Substitutions in a minibinder against a YlbF family regulator

The target was a YlbF family regulator from a Clostridiaceae bacterium, with the sequence: MDVLIKAKELGESLAASPVVKRLRSAETALEADDRGMSLLEDQRLLQMELIKATREKNAEVDLKDIKDMLLGKQKEIDEYPLTHEYMEAKAEFDDLMKNINDIITFAVTGEACSPSKCSSCGGGCSHQ

The starting minibinder, 64 residues long, was: METRREELARLADDLEETLDRYVDSLFERAERSGDEPAPAERRRAALSLMYESFKAFDGVLSFI

Backbone model:
Amino acid sequence: MDVLIKAKELGESLAASPVVKRLRSAETALEADDRGMSLLEDQRLLQMELIKATREKNAEVDLKDIKDMLLGKQKEIDEYPLTHEYMEAKAEFDDLMKNINDIITFAVTGEACSPSKCSSCGGGCSHQ
Amino acid sequence: METRREELARLADDLEETLDRYVDSLFERAERSGDEPAPAERRRAALSLMYESFKAFDGVLSFI
Repeated sequence: MDVLIKAKELGESLAASPVVKRLRSAETALEADDRGMSLLEDQRLLQMELIKATREKNAEVDLKDIKDMLLGKQKEIDEYPLTHEYMEAKAEFDDLMKNINDIITFAVTGEACSPSKCSSCGGGCSHQ
Repeated sequence: METRREELARLADDLEETLDRYVDSLFERAERSGDEPAPAERRRAALSLMYESFKAFDGVLSFI
């Protein structure tokens, strides 16, 4: 299948790319770091508390308190090198994958490209 | 303002469903191969979930 061969070649190019190598290095470093993982777990616990509070009757006061704690934890995550690097590497990878998907979609459907690639389009062809 | 809480609840439910579908897709792939996910693969999935949750809640917090 020529299409599947091309897909395999794309995957190999991605795996060798600086974007994917950066992400894999960031994942490995963060997975091994107890403090970085604890920061992310704290954030997840606060997010679950927010979800629980939105479902309860008198949660309006708790929402502001939980929001303040989440914003504080987000700042810690942004300032800690290993979590910051993971977040940036993951964002860059997601952006690359979105651009690849937009290229494929355009080739298959003839629809306009992503806003990041064609600034003159004026309104992205973002579906999802 | 009073409806803002209802919108937050819907966004929180959507986030939970998105995370559940993502986790299910990881296990579906492992089940199709006949192997259980390796420990490292499970840890990578956990990191991806935490990142997706972080992004989704960043938008939700802007509503508060």

All structures and outcomes described here were predicted by a model, and none was measured in an experiment.

The first candidate carried Leu8Val in the binder's first helix and Leu61Glu in its second. The starting design served as the reference, meaning the best design so far, but it had no reliable placement on the target, so neither leucine had known partners. Computed binding went down. The candidate could not be placed reliably either. Shrinking one nonpolar side chain and charging another may have cost hydrophobic packing, but the two effects could not be separated.

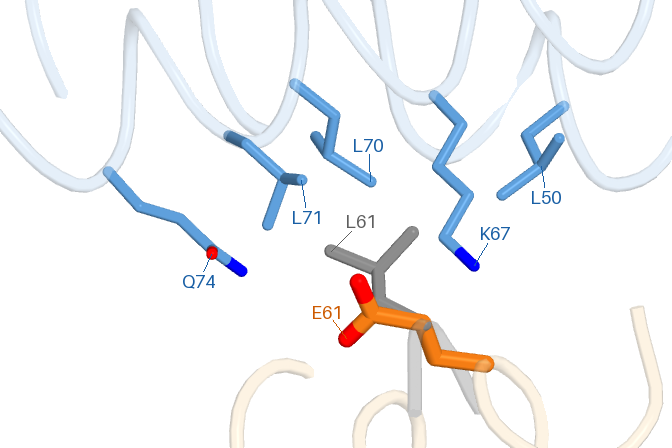
Binder substitution Leu61Glu, with the old side chain in gray, the new one in orange, and target residues including Lys67, Leu70 and Leu71 in blue. Each close-up shows one of several predicted models, with close polar atoms joined by dashes; the discussion ignores those that don't recur across predictions.

Next, Leu47Arg put a long, positively charged side chain in the second helix, replacing a leucine whose contacts were unknown. Computed binding stayed about the same, and the substitution was not kept. No dependable arrangement of the complex emerged to explain the result.

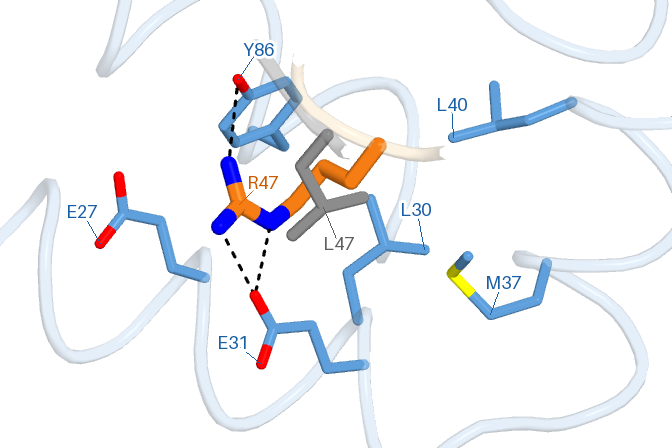
Leu47Arg, shown with target Glu27, Leu30, Glu31 and Tyr86.

Phe54Leu exchanged an aromatic ring in the second helix, also without assigned partners, for a smaller branched side chain. There was no real change in computed binding. The leucine could be located, lying against target Gln43 and Met87, but these contacts brought no predicted advantage and the starting design remained the reference.

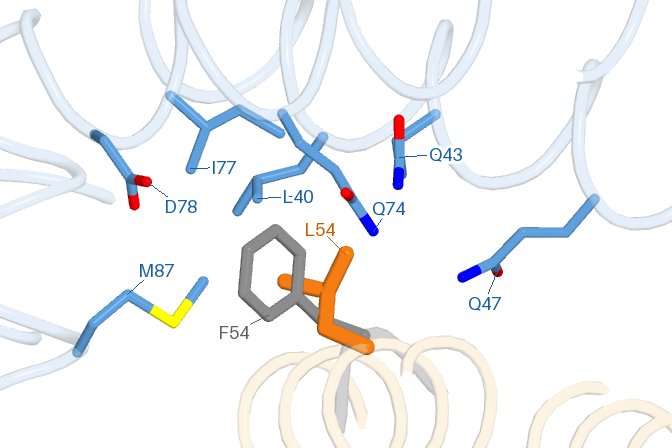
Phe54Leu, shown with target Gln43, Gln74 and Met87.

Tyr51Gln replaced another unplaced aromatic residue of the second helix with a flexible amide. Computed binding went down. The binder's position remained uncertain, so the idea that the ring had supplied useful packing surface was only an inference from its chemistry.

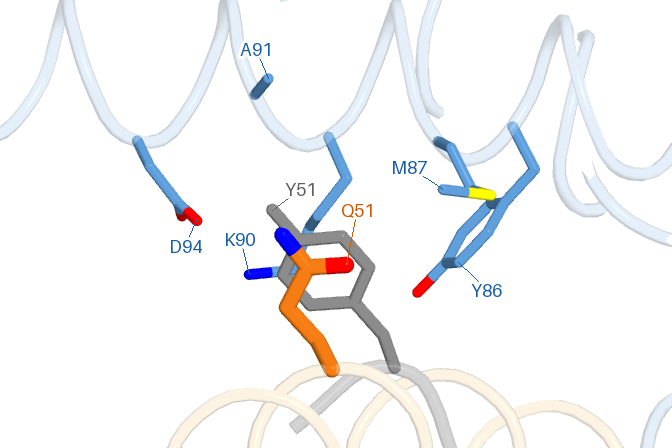
Tyr51Gln, shown with target Tyr86, Met87 and Lys90.

In the same helix, Arg43His swapped an arginine with no established contacts for a shorter, mostly neutral ring. This left computed binding roughly level. The model again settled on no clear interface, and the arginine stayed.

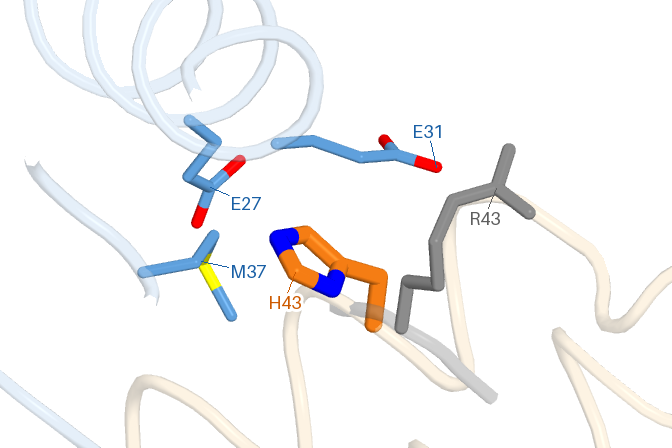
Arg43His, shown with target Glu27, Glu31 and Met37.

The following candidate combined Leu47Glu and Glu52Trp, adding an acid at one site in the second helix and replacing an acid with a bulky ring at another. Neither original residue had known partners. Computed binding fell. With no trustworthy placement of the candidate, the loss could not be traced to a contact or to either substitution.

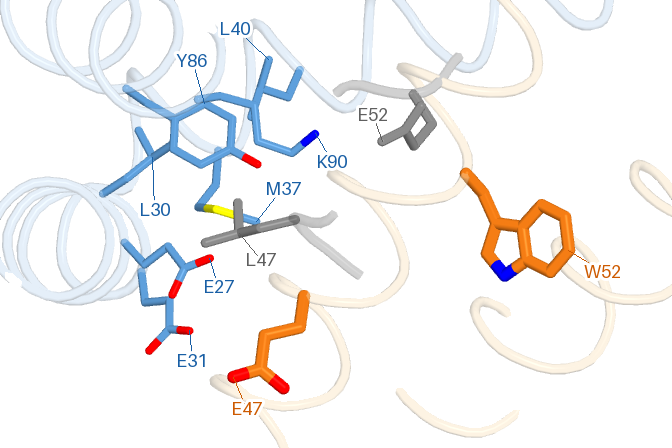
Leu47Glu and Glu52Trp, shown with target Glu27, Glu31, Tyr86 and Lys90.

Arg43Ile gave the binder a branched, nonpolar side chain in place of Arg43, whose partners were still undefined. Computed binding went down, and the complex remained unresolved. Since histidine had been tolerated, loss of charge alone seemed an incomplete explanation. The site may have preferred a polar residue, or the helix may have suffered from isoleucine's branching close to the backbone.

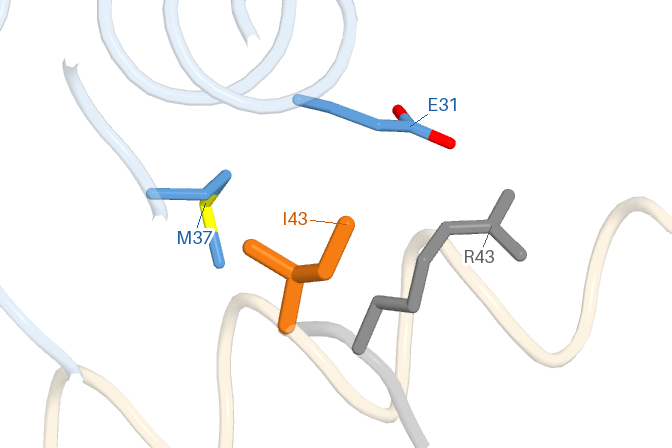
Arg43Ile, shown with target Glu31 and Met37.

Phe57Thr replaced a large ring in the second helix, again with no assigned contacts, with a small side chain bearing a hydroxyl. Computed binding went up by a wide margin, and this candidate became the reference. The binder now had a defined position, with Thr57 hydrogen bonding to target Gln47 and resting against target Leu70. Threonine offers both a hydroxyl and a methyl group, which probably suited this meeting of polar and nonpolar surface. Phenylalanine could not have made that hydrogen bond and may also have been too bulky.

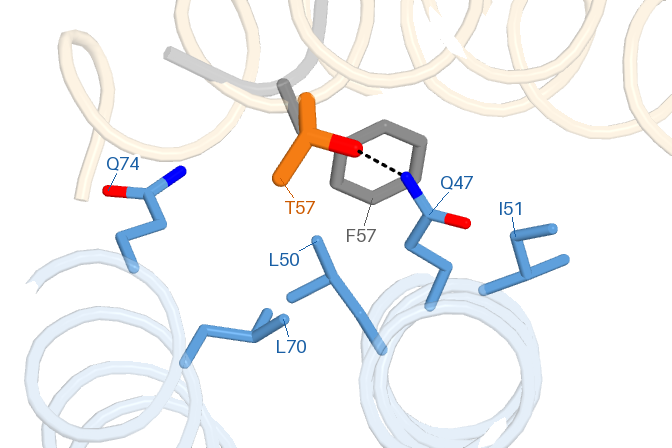
Phe57Thr, shown with target Gln47, Leu50, Leu70 and Gln74.

With Thr57 carried forward, Glu16Leu altered a residue in the first helix that lay against target Ile51 and formed a salt bridge with target Arg55. Computed binding held about steady, so the glutamate stayed. Leucine lost the salt bridge but touched target Met48 as well as Ile51, suggesting that added hydrophobic contact roughly paid for the missing charge pair.

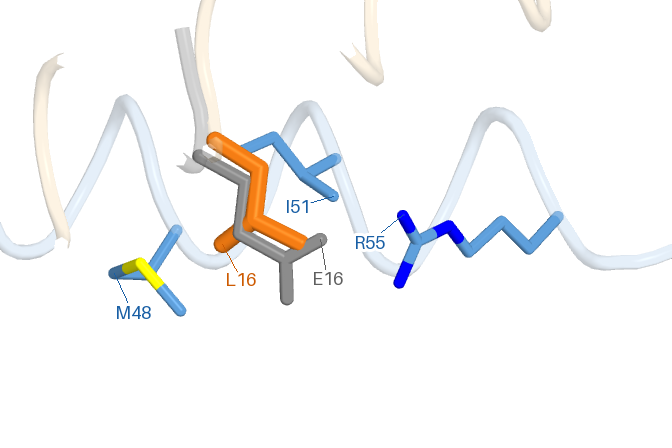
Glu16Leu, shown with target Met48, Ile51 and Arg55.

Ser53Ala and Val60Ile came together in the second helix. Binder Ser53 had hydrogen bonded to target Gln47 through both side chain and backbone, while binder Val60 touched target Leu50. Computed binding went up, and both substitutions entered the reference.

Ala53 kept the backbone hydrogen bond, and Ile60 still met Leu50. Elsewhere, binder Leu47 gained contact with target Leu30, and binder Phe54 picked up target Gln74 while leaving target Leu40 and Ile77. Alanine favors helices more than serine does, and isoleucine offers more nonpolar surface than valine. Either might have helped seat the helix, but neither was tested alone.

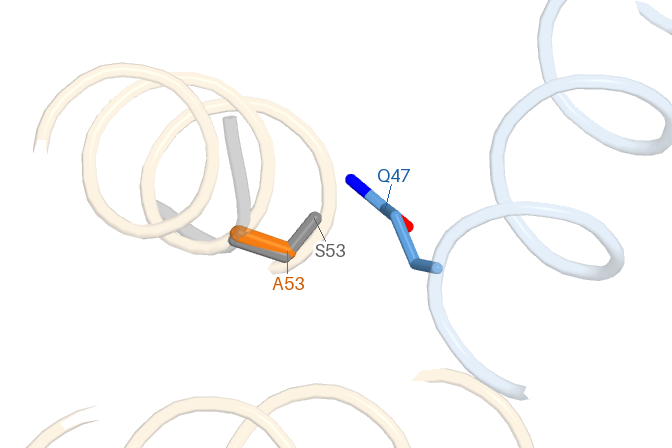
Ser53Ala, shown with target Gln47.

Asp13Gly and Val23Ala trimmed two residues of the first helix. The aspartate had formed a salt bridge with target Arg55, and the valine had leaned on target Arg44. Computed binding barely moved, and the pair was not adopted. Neither new residue made a lasting contact, and binder Leu19 and Phe54 lost touch with target Met48 and Gln43, respectively. The contacts did not explain why these losses cost so little.

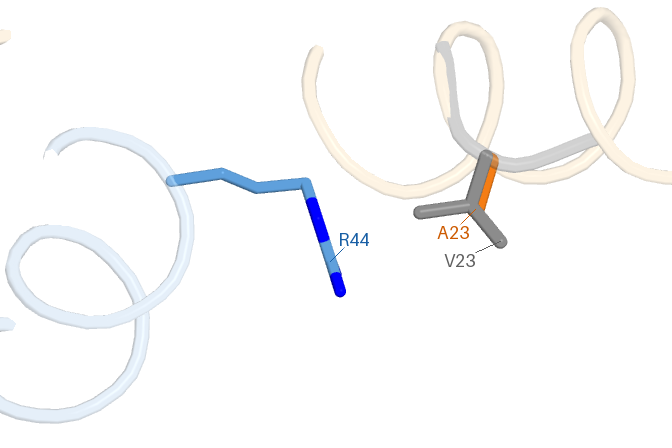
Val23Ala, shown with target Arg44.

Glu16Leu then reappeared, this time in the reference containing Ala53 and Ile60, where the glutamate still touched target Ile51 and paired with target Arg55. Once more, computed binding was essentially unchanged. The leucine reached target Met48 and Ile51 as before, while binder Phe54 slipped away from target Gln43. The repeat supported the idea of an even trade between charge pairing and nonpolar packing, and Glu16 remained.

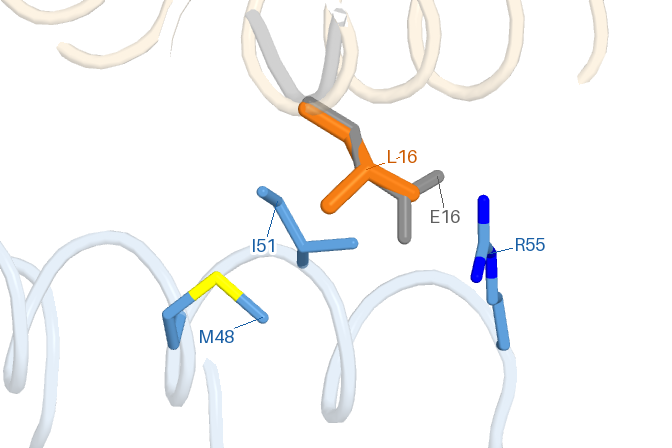
Glu16Leu, drawn alongside target Met48, Ile51 and Arg55.

Another candidate joined Ala12Arg to Glu16Leu, one turn apart in the first helix. Binder Ala12 had sat against target Thr54, and Glu16 had its contacts with target Ile51 and Arg55. Computed binding dropped.

Arg12 lay along target Ile51, Thr54 and Arg55 and hydrogen bonded to the Thr54 backbone, but it brought its positive charge close to that of Arg55. Leu16 again met target Met48 and Ile51. Binder Leu8 lost target Thr54, and binder Asp13 lost its salt bridge to Arg55. Because Glu16Leu alone had been neutral, the arginine was the likely cause, by itself or in combination: Arg55 had lost its acidic partners and acquired a repelling neighbor.

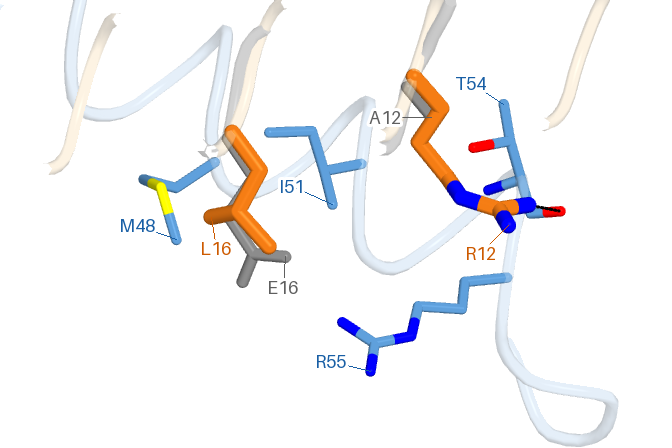
Ala12Arg and Glu16Leu, shown with target Met48, Ile51, Thr54 and Arg55.

Phe54Tyr in the second helix was paired with Ile64Ala at the binder's tail. Phe54 had nestled among target Gln43, Gln74 and Met87. Ile64 had covered target Leu63 and Lys67, with a backbone hydrogen bond to the lysine. Computed binding went down steeply.

Tyr54 kept Gln74 and Met87 and added a hydrogen bond to target Asp78, but no longer met Gln43. Ala64 only grazed Lys67, and binder Leu61 lost its own backbone hydrogen bond to that lysine. The tail may have lost an anchor, or burying the new hydroxyl may have cost more than its hydrogen bond returned. This candidate could not distinguish the two.

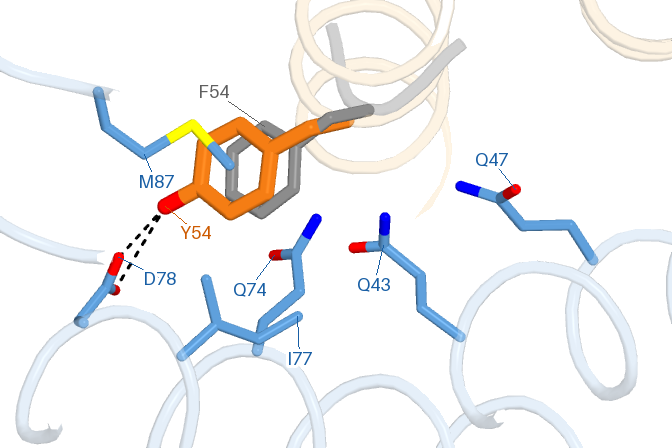
Phe54Tyr, shown with target Gln43, Gln74, Asp78 and Met87.

Leu61Asp changed a residue late in the second helix that rested on target Lys67, Leu70 and Leu71 and made a backbone hydrogen bond to Lys67. The result was a large fall in computed binding. Aspartate formed a salt bridge with Lys67 but gave up the leucine's packing, and binder Thr57 parted from target Leu70. New contacts elsewhere, from binder Ala12 to target Ile51 and from binder Leu19 and Met50 to target Arg44, did not compensate. This patch probably needed nonpolar cover more than a charge partner. The earlier decline with Leu61Glu fit that reading, although Leu8Val had accompanied it.

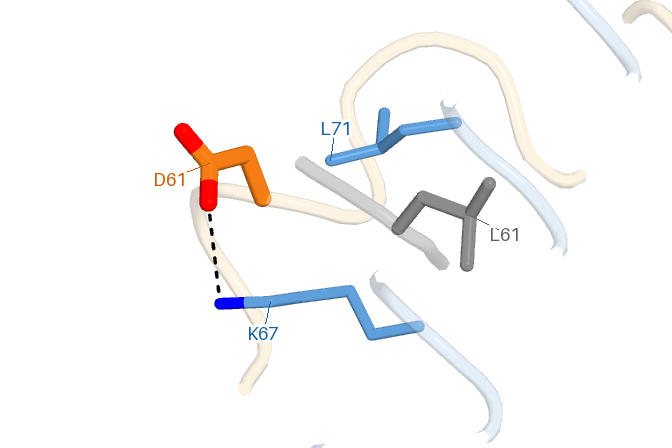
Leu61Asp, with the old binder overlaid on the new pose, shown with target Lys67 and Leu71.

Arg44Pro placed a proline in the second helix. The binder's arginine had touched target Arg24 and Glu27, with its positive charge near that of Arg24. Computed binding went up, making this candidate the reference. Pro44 kept the Glu27 contact and no longer met Arg24. Binder Ala53 lost its backbone hydrogen bond to target Gln47, and binder Phe54 lost target Gln43. Relief of charge repulsion was a plausible reason for the gain. Proline often disrupts helices, but it appeared to be accommodated here.

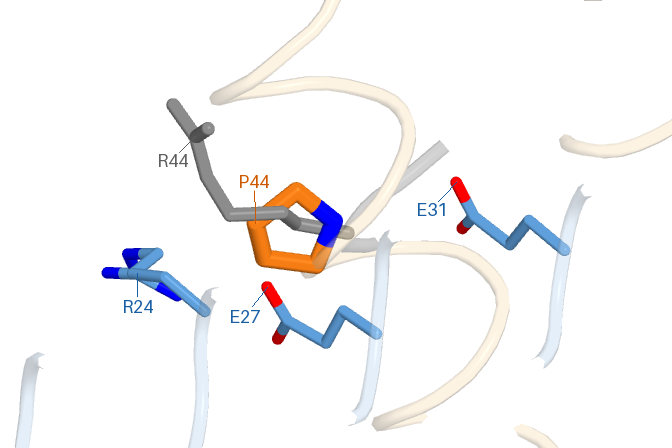
Arg44Pro in the binder, shown with target Arg24, Glu27 and Glu31.

Gly59Gln added a side chain at a position in the second helix that had no consistent contact with the target. Computed binding remained about where it was. The glutamine found no steady partner either, which probably explained the lack of effect, and it was not kept.

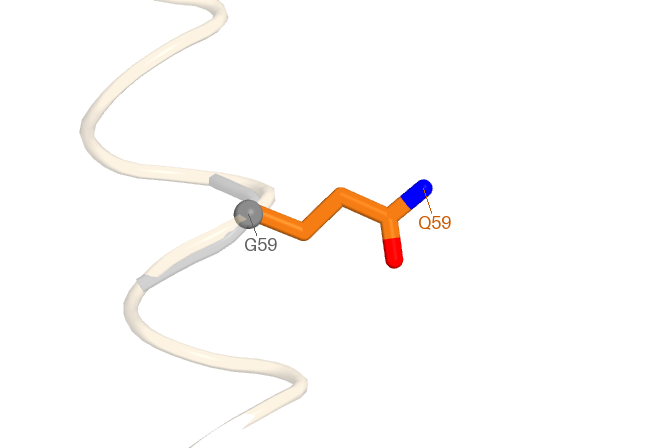
Gly59Gln, with no target residue near enough to be drawn.

The best design overall was the Arg44Pro candidate, which also carried Ser53Ala, Phe57Thr and Val60Ile. Its computed binding was far above that of the starting design, and its interface was predicted with confidence. Its sequence was: METRREELARLADDLEETLDRYVDSLFERAERSGDEPAPAERRPAALSLMYEAFKATDGILSFI

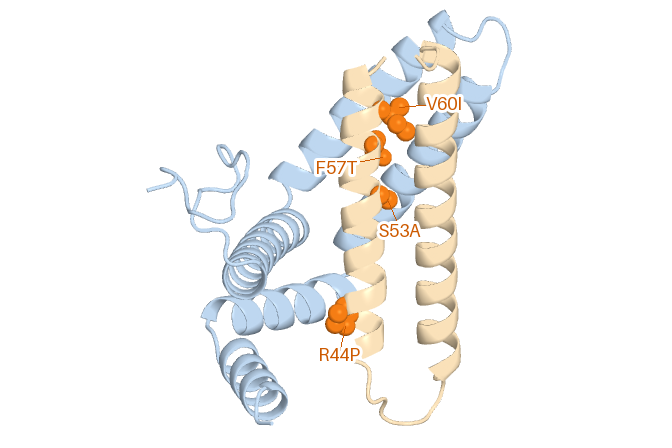
The whole final complex, with the target in pale blue, the binder in pale orange, and side chains that differ from the start as orange spheres.

Taken together, the predictions favored a binder whose second helix laid mostly nonpolar side chains along the target, with polar groups at particular sites. The clearest preference was at binder position 57, where a small threonine could hydrogen bond to target Gln47 while touching target Leu70. Position 61 favored a hydrophobic residue such as leucine over target Lys67, Leu70 and Leu71. Nearby, binder Ile60 met target Leu50, binder Ile64 covered target Leu63 and Lys67, and binder Phe54 lay against target Gln74 and Met87. Leucine had been tolerated at 54 in the starting design, and the support for Ala53, Ile60 and Ile64 came only from paired substitutions.

Further along the final model, binder Leu47, Met50 and Tyr51 covered the surface around target Leu30, Leu40, Tyr86 and Met87, while binder Ser48 and Asp58 made hydrogen bonds to target Tyr86 and Gln74, respectively. Binder Arg29 and Arg43 paired with target Glu31, and uncharged proline was preferred to arginine at binder position 44. The first helix added packing from Leu8, Leu15, Leu19, Tyr22 and Val23, and its Asp13 and Glu16 paired with target Arg55, although either acid could be replaced with little change in computed binding.

The predictions disfavored phenylalanine at binder position 57, an acid at 61, glutamine at 51, isoleucine at 43, and tyrosine at 54 combined with alanine at 64. They also pointed away from positive charge beside target Arg24 or Arg55. New hydrogen bonds and salt bridges did not rescue candidates that gave up nonpolar packing around target Lys67.